Q: What surface does this minibinder cover on LsrG, the bacterial protein that modifies autoinducer-2?

The target sequence is MYVVLVKFRARTEFAERFRALVYEQAANSLGREAACRRFDVAFDPNNGAAYLLYEVYDDRAAFDAHLQTEHFKVFDAAVRDGIESKEVSCWELADGNPR

The binder starts as SEEVKRIIRELMESEEGKAILEEADIEFDAEKFERLYRRYEEEYRRSGLSAAGTRELQMIAFKAAAFHMKREQRENQ

A model of the two together, with the target as the first chain:
Amino acid sequence: MYVVLVKFRARTEFAERFRALVYEQAANSLGREAACRRFDVAFDPNNGAAYLLYEVYDDRAAFDAHLQTEHFKVFDAAVRDGIESKEVSCWELADGNPR
Amino acid sequence: SEEVKRIIRELMESEEGKAILEEADIEFDAEKFERLYRRYEEEYRRSGLSAAGTRELQMIAFKAAAFHMKREQRENQ
């Protein structure tokens, strides 16, 4: 499986709007993308503008398809001017992880 | 609660709510839908947003509940 971590820092005046938008994006990805397995929104309880998205897709091609969805393009455009930073890292989930 | 049931009914009658339910194309189960809606709406309230309880966040919780049921019913086929 393909893991994507996204760290956002939203401008303080945009933080509440950002959270509404990112909750909707999570619902849209899980509901509209069969290959999106997980989309967790995490936030820093001590900094309401800092977010971590933990996303899991079947493979890299599924993530590439996610980037082409209309709901992603709408989300990306809606937050662009309200974020101070966005950091994306991509990982492969190891099959032999002890549990 | 009667307030949550009223909110759900209002959202179902709205143009956006109708479009969401049409897209989800689910076998509607009112009790389950209410439980899911409450779960998502409560999570949004716990996040401490001043927008908690607004129609925007209510509609987002409504969509989340509908798409949750869509995924479950698709997996049970």

A: It covers a helical stretch of LsrG from E16 to R32, where charged side chains surround A20, Y23 and A27. The binder's fourth helix lies along it, with the preceding loop at the E16 end. All structures and binding effects here are computed and would need testing in the laboratory. Each step edits the parent sequence, meaning the best binder so far.

Q: The first step is E56->A/A64->V/F67->A, in the fourth helix. E56 forms a salt bridge with target R17, A64 grazes target A27, and F67 rests on target N28, G31 and R32. What happens?

A: This is predicted to diminish binding sharply, leaving no reliable pose. Losing the ring and the salt bridge could matter, as could crowding by valine, but the effects cannot be separated.

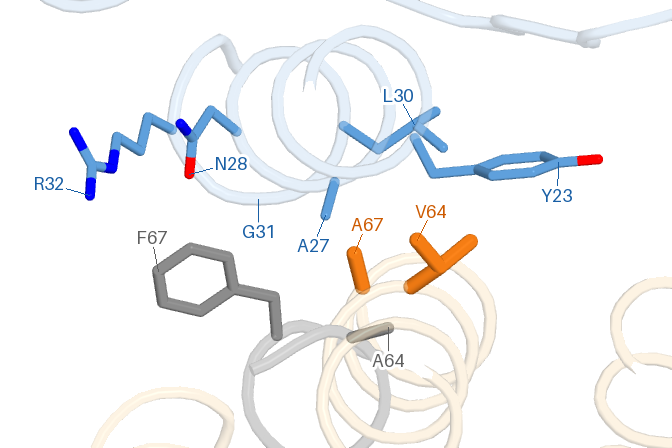
Binder edits F67->A and A64->V near target A27, N28, G31 and R32, with old side chains gray, new ones orange and target residues blue. Each close-up shows one of several predicted models, with close polar atoms joined by dashes; the text follows the consensus of the predictions, so the two can differ.

Q: What about F28->Y/S47->G? Both sit in loops, F28 without a steady target contact and S47 making a backbone hydrogen bond to target R19.

A: The pair is predicted to boost binding and enters the parent sequence. G47 keeps that bond, Y28 makes no steady contact, and binder K70 trades a hydrogen bond to target G31 for packing. Glycine may let the loop turn more easily, though either edit could be responsible.

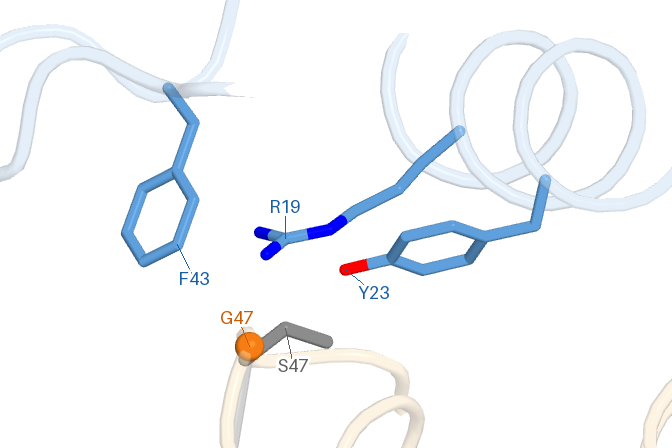
Binder edit S47->G beside target R19, Y23 and F43.

Q: Y44->A/F67->L replaces Y44, which leans from the third helix onto target Y23, and F67, now against target A27, N28, G31 and R32. How does it fare?

A: Predicted binding diminishes greatly, and no dependable pose emerges. Alanine cannot cover a tyrosine, and leucine may be a poor substitute for a flat ring. Either loss might suffice.

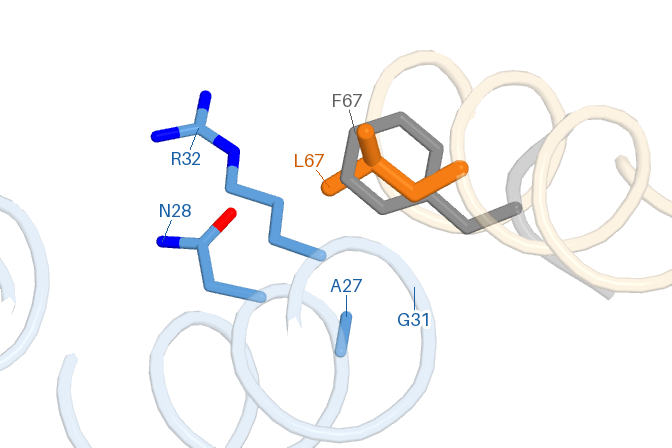
Binder edit F67->L with target A27, N28, G31 and R32.

Q: And E43->W/G47->S/F67->I? E43 brushes target Y23, G47 bonds through the backbone to target R19, and F67 covers the patch around target G31.

A: The edits are predicted to diminish binding severely, with the placement uncertain. Serine at 47 held a pose in the starting binder, so suspicion falls more on the bulky tryptophan or the missing phenyl ring.

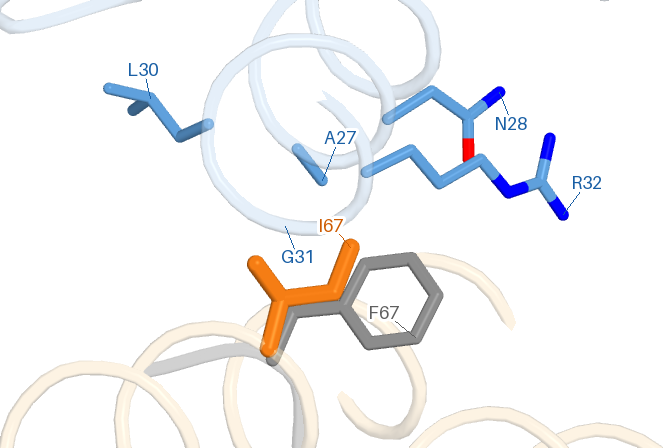
Binder edit F67->I, overlaid on the earlier pose, near target A27, N28, G31 and R32.

Q: R71->E/R74->M alters the end of the fourth helix, where R71 lies against target L30 and R74 against target A34. What follows?

A: A steep drop in predicted binding, without a trustworthy pose. Arginine offers a long stem for packing as well as a positive tip, and this end of the site may need one or both.

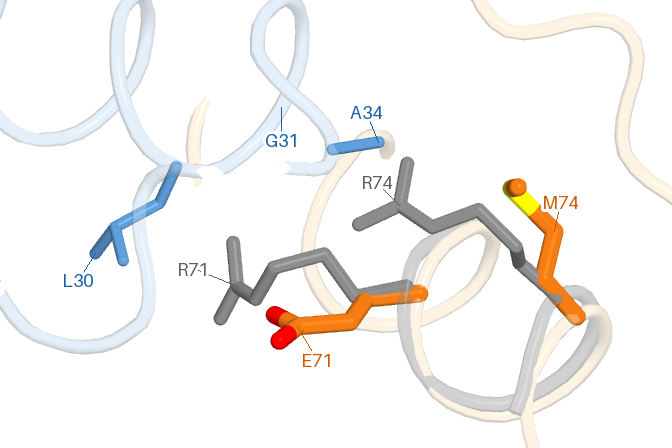
Binder edits R71->E and R74->M, overlaid on the earlier pose, near target L30, G31 and A34.

Q: D25->G/E43->Q/E56->Q removes negative charges. Loop residue D25 has no steady partner, E43 skims target Y23, and E56 pairs with target R17. What is the effect?

A: Together they are predicted to boost binding, and all are carried forward. Q56 gives up the salt bridge and packs on target A20, as does binder L57. Q43 still skims target Y23, and G25 stays uninvolved. Binder R46 and G48 take over the backbone bonding to target R19 from G47, while K70 loses its packing on target G31. A closer fit around A20 may help, but no edit can be credited alone.

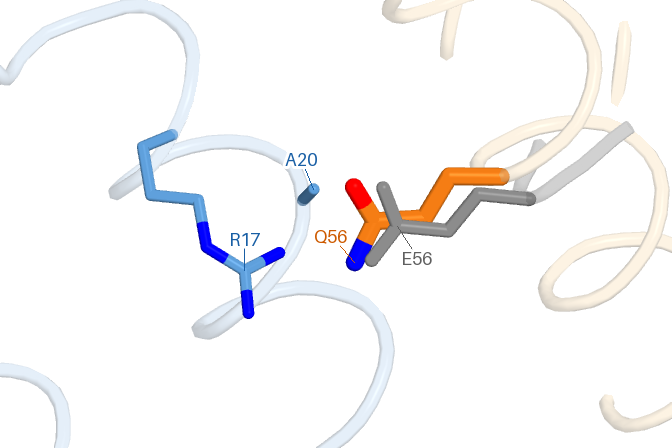
Binder edit E56->Q beside target R17 and A20.

Q: Next is I7->T/A30->P/Q56->E. I7 and A30, in the first and third helices, lack steady target contacts, while Q56 rests on target A20.

A: Predicted binding is essentially unchanged, so the parent sequence stays. E56 regains the salt bridge with target R17, and the other positions remain uninvolved. The bridge may only repay the cost of drawing charged groups out of water.

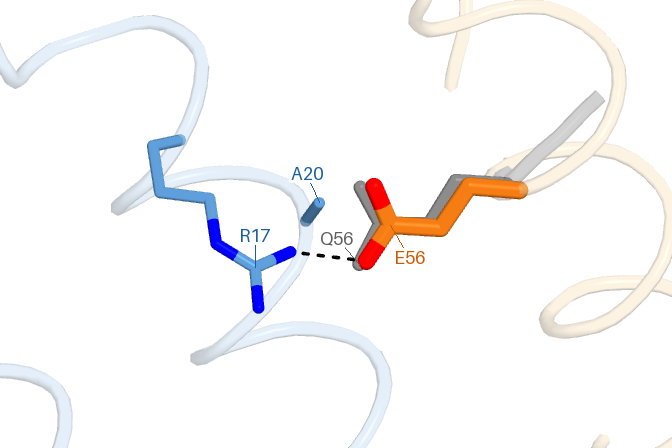
Binder edit Q56->E beside target R17 and A20.

Q: What does R6->E/K32->Y/E75->D do? None of these helical residues touches the target steadily.

A: It leaves predicted binding about level. The replacements make no steady contacts either, which probably explains the tolerance, although binder R46 loses its backbone bond to target R19.

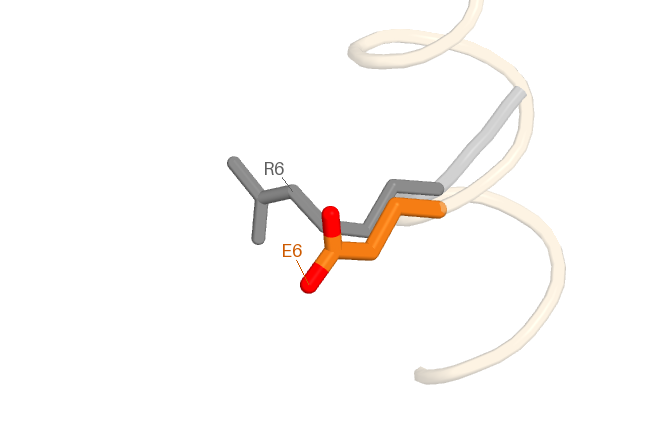
Binder edit R6->E, with no target residue near enough to show.

Q: In K32->Y/R39->Y/L57->A, the first two are third-helix residues without steady target contacts, and L57 packs against target A20. What comes of it?

A: The combination is predicted to diminish binding heavily, and no convincing pose remains. Y32 was just tolerated, which points to the other edits. Alanine at 57 may leave a gap over target A20 or loosen the binder's core, though Y39 cannot be excluded.

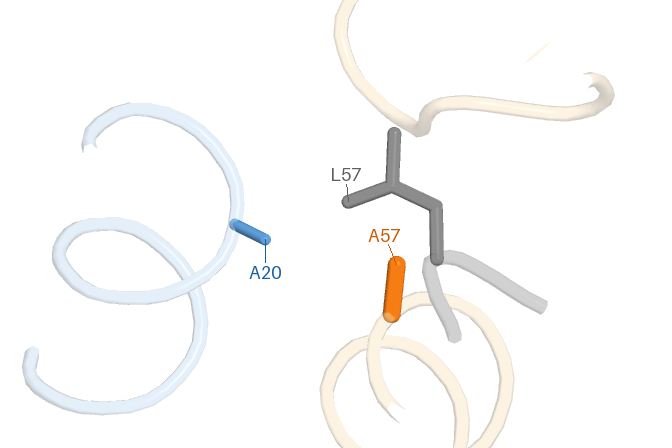
Binder edit L57->A, overlaid on the earlier pose, beside target A20.

Q: How about V4->A/Q56->E? V4, in the first helix, has no steady target partner, and Q56 sits on target A20.

A: Binding is predicted to hold steady. A4 stays clear, while E56 both pairs with target R17 and packs on A20. Glutamate and glutamine look interchangeable here, suggesting that the earlier boost owed more to the edits at 25 or 43.

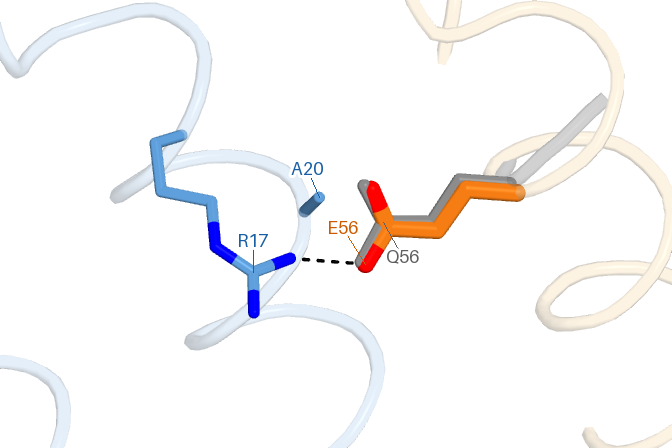
Binder edit Q56->E with target R17 and A20.

Q: Consider G47->A/L49->F/F67->E. In the loop, G47 now just grazes target R19 and L49 lies on target E16 and R19, while F67 covers target A27, N28 and G31.

A: Predicted binding diminishes drastically, with no settled pose. Glutamate puts a charge on an uncharged patch, and larger residues may crowd the loop. Every F67 replacement has fared this way, though always alongside other edits.

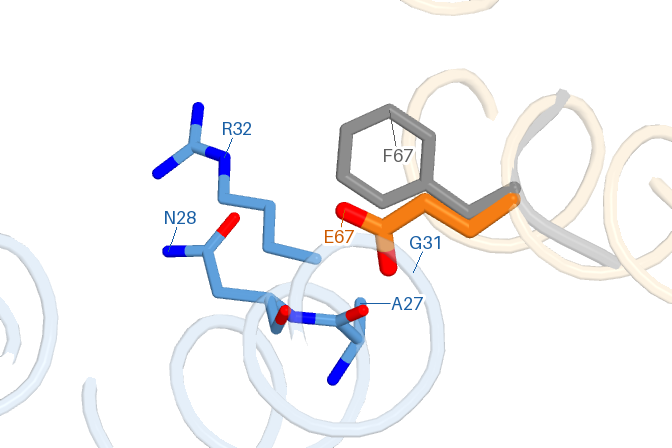
Binder edit F67->E, overlaid on the earlier pose, near target A27, N28, G31 and R32.

Q: What of R46->E/G53->E/R71->K? R46 bonds through the backbone to target R19 and packs on target F43. G53 lightly touches target E16, and R71 packs on target L30 and hydrogen-bonds to its backbone.

A: This is predicted to diminish binding a great deal. E46 gains a salt bridge with target R19, and K71 bonds to the backbone of target C36 instead. However, E53 sits near the like charge of target E16, and binder G48, L49 and S50 lose contacts with target R19 or E16. Repulsion may be prying the loop away.

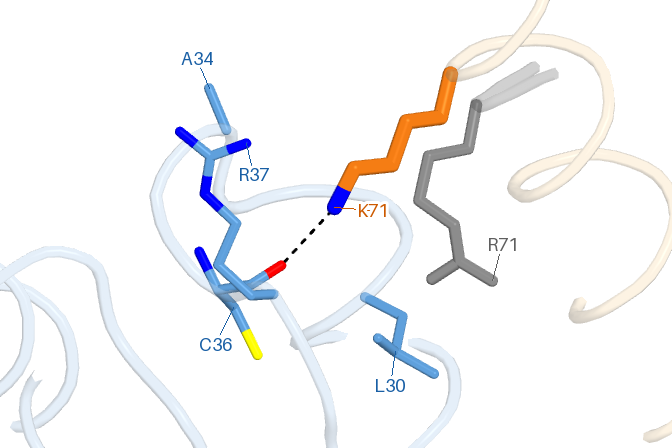
Binder edit R71->K near target L30, A34, C36 and R37.

Q: And K32->Y/E75->D by themselves, at helical positions with no steady target contact?

A: The prediction shows no appreciable change in binding. Neither new side chain engages LsrG, so these positions appear permissive.

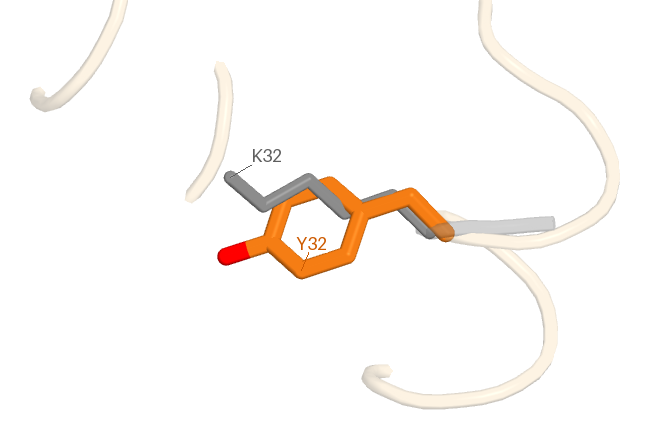
Binder edit K32->Y, with no target residue close enough to draw.

Q: E23->K/S50->K introduces lysines. Binder E23, in the second helix, packs and forms a salt bridge with target R32, and S50 hydrogen-bonds to target E16 through both backbone and side chain. What results?

A: Binding is predicted to diminish strongly, and the pose becomes unreliable. K23 would face a positive arginine, while K50, despite complementing target E16 in charge, probably cannot copy serine's short bond.

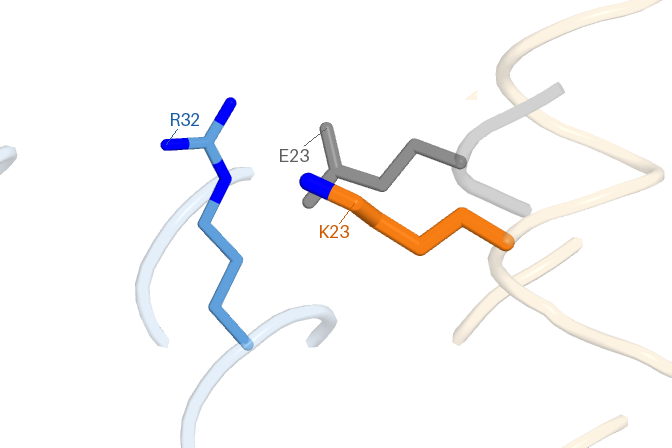
Binder edit E23->K beside target R32.

Q: Then Q43->N/S50->E, where Q43 brushes target Y23 and S50 bonds to target E16?

A: These edits are predicted to diminish binding. Neither new residue keeps a steady contact, and binder R46 and G48 release target R19. Binder L49 slides from target E16 toward A20, while A51 meets E16. The loop seems to shift once serine's hydrogen bonds are gone.

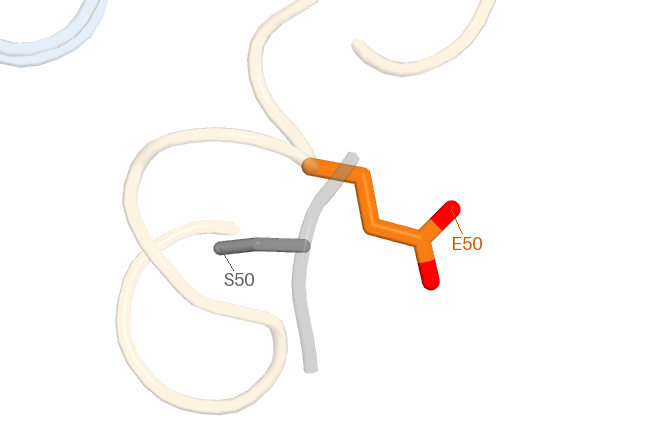
Binder edit S50->E, with the old binder overlaid on the new pose and no target residue near enough to show.

Q: In Q43->S/K70->Q, Q43 grazes target Y23 and K70 hydrogen-bonds to the backbone of target G31. How does that go?

A: Predicted binding diminishes. S43 still grazes Y23, but Q70 only brushes G31. Binder K63 gains packing on target A27, and R71 nears the like charge of target R37. Lysine's reach and charge probably suit the backbone oxygen at this helix end better.

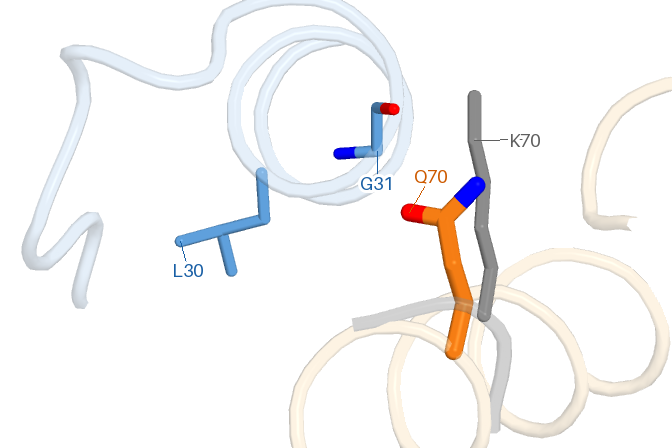
Binder edit K70->Q near target L30 and G31.

Q: What about Q43->E/Y44->L/G47->A? Q43 skims target Y23, Y44 packs on it, and G47 is in slight contact with target R19.

A: A large fall in binding is predicted, with no credible pose. Glutamate at 43 held a pose in earlier parent sequences, so the lost aromatic ring or the stiffer loop is the likelier cause.

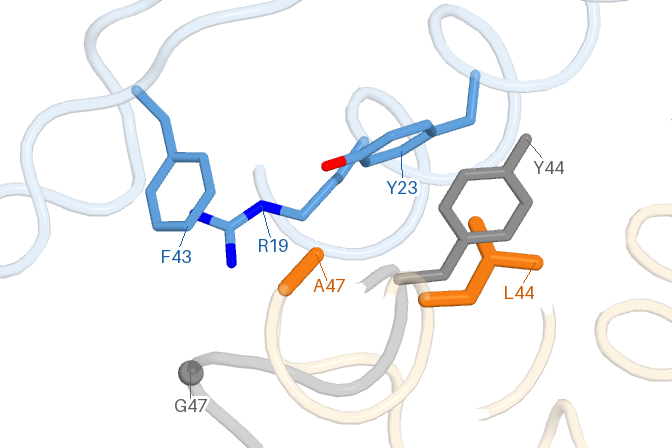
Binder edits Y44->L and G47->A near target R19, Y23 and F43.

Q: R46->Q/I60->V changes R46, which bonds to target R19 and packs on target F43, and I60, which covers target A20, Y23 and E24. What happens?

A: Predicted binding stays much the same, and the parent sequence is retained. Q46 keeps only the F43 contact, and V60 keeps Y23 and E24. Binder K63 gains packing on target A27, while L49 leaves target E16. These similar replacements apparently preserve enough of the fit.

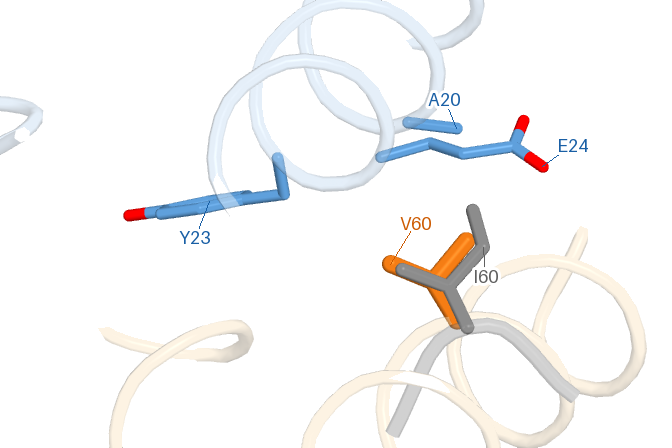
Binder edit I60->V with target A20, Y23 and E24.

Q: Which design is best overall?

A: The one carrying D25->G/F28->Y/E43->Q/S47->G/E56->Q, which is predicted to boost binding greatly over the start and has a confidently modelled interface.

Its sequence is SEEVKRIIRELMESEEGKAILEEAGIEYDAEKFERLYRRYEEQYRRGGLSAAGTRQLQMIAFKAAAFHMKREQRENQ

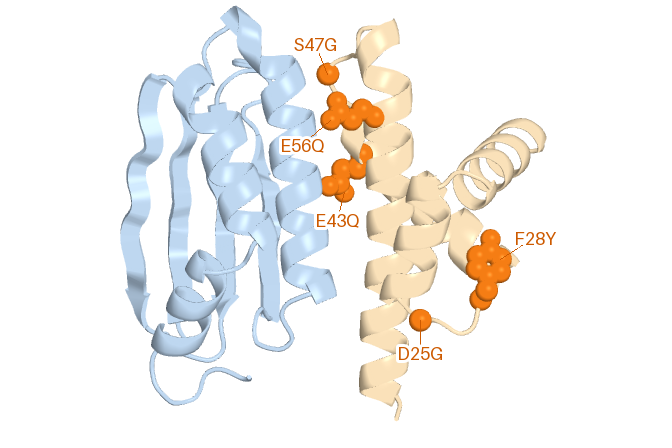
The whole final complex, with the target pale blue, the binder pale orange and side chains that differ from the start as orange spheres.

Q: What does this target want from a binder?

A: The predictions favor nonpolar packing in the middle: binder L57 on target A20, isoleucine or valine at 60 against target Y23 and E24, and aromatic rings at 44 and 67, over target Y23 and the A27 to G31 patch. At one end they favor a compact loop, with glycine at 47, backbone bonds to target R19, and L49 and S50 holding target E16. Toward the other, binder E23 pairs with target R32, K63 pairs with target E24, and the long, basic K70, R71 and R74 meet target G31, L30 and A34.

Position 56 accepts glutamine or glutamate, so a salt bridge alone promises little. The predictions argue against removing the rings, shortening L57, enlarging S50, or placing like charges beside target E16 or R32. Since every step combines edits, these preferences for individual positions remain inferences.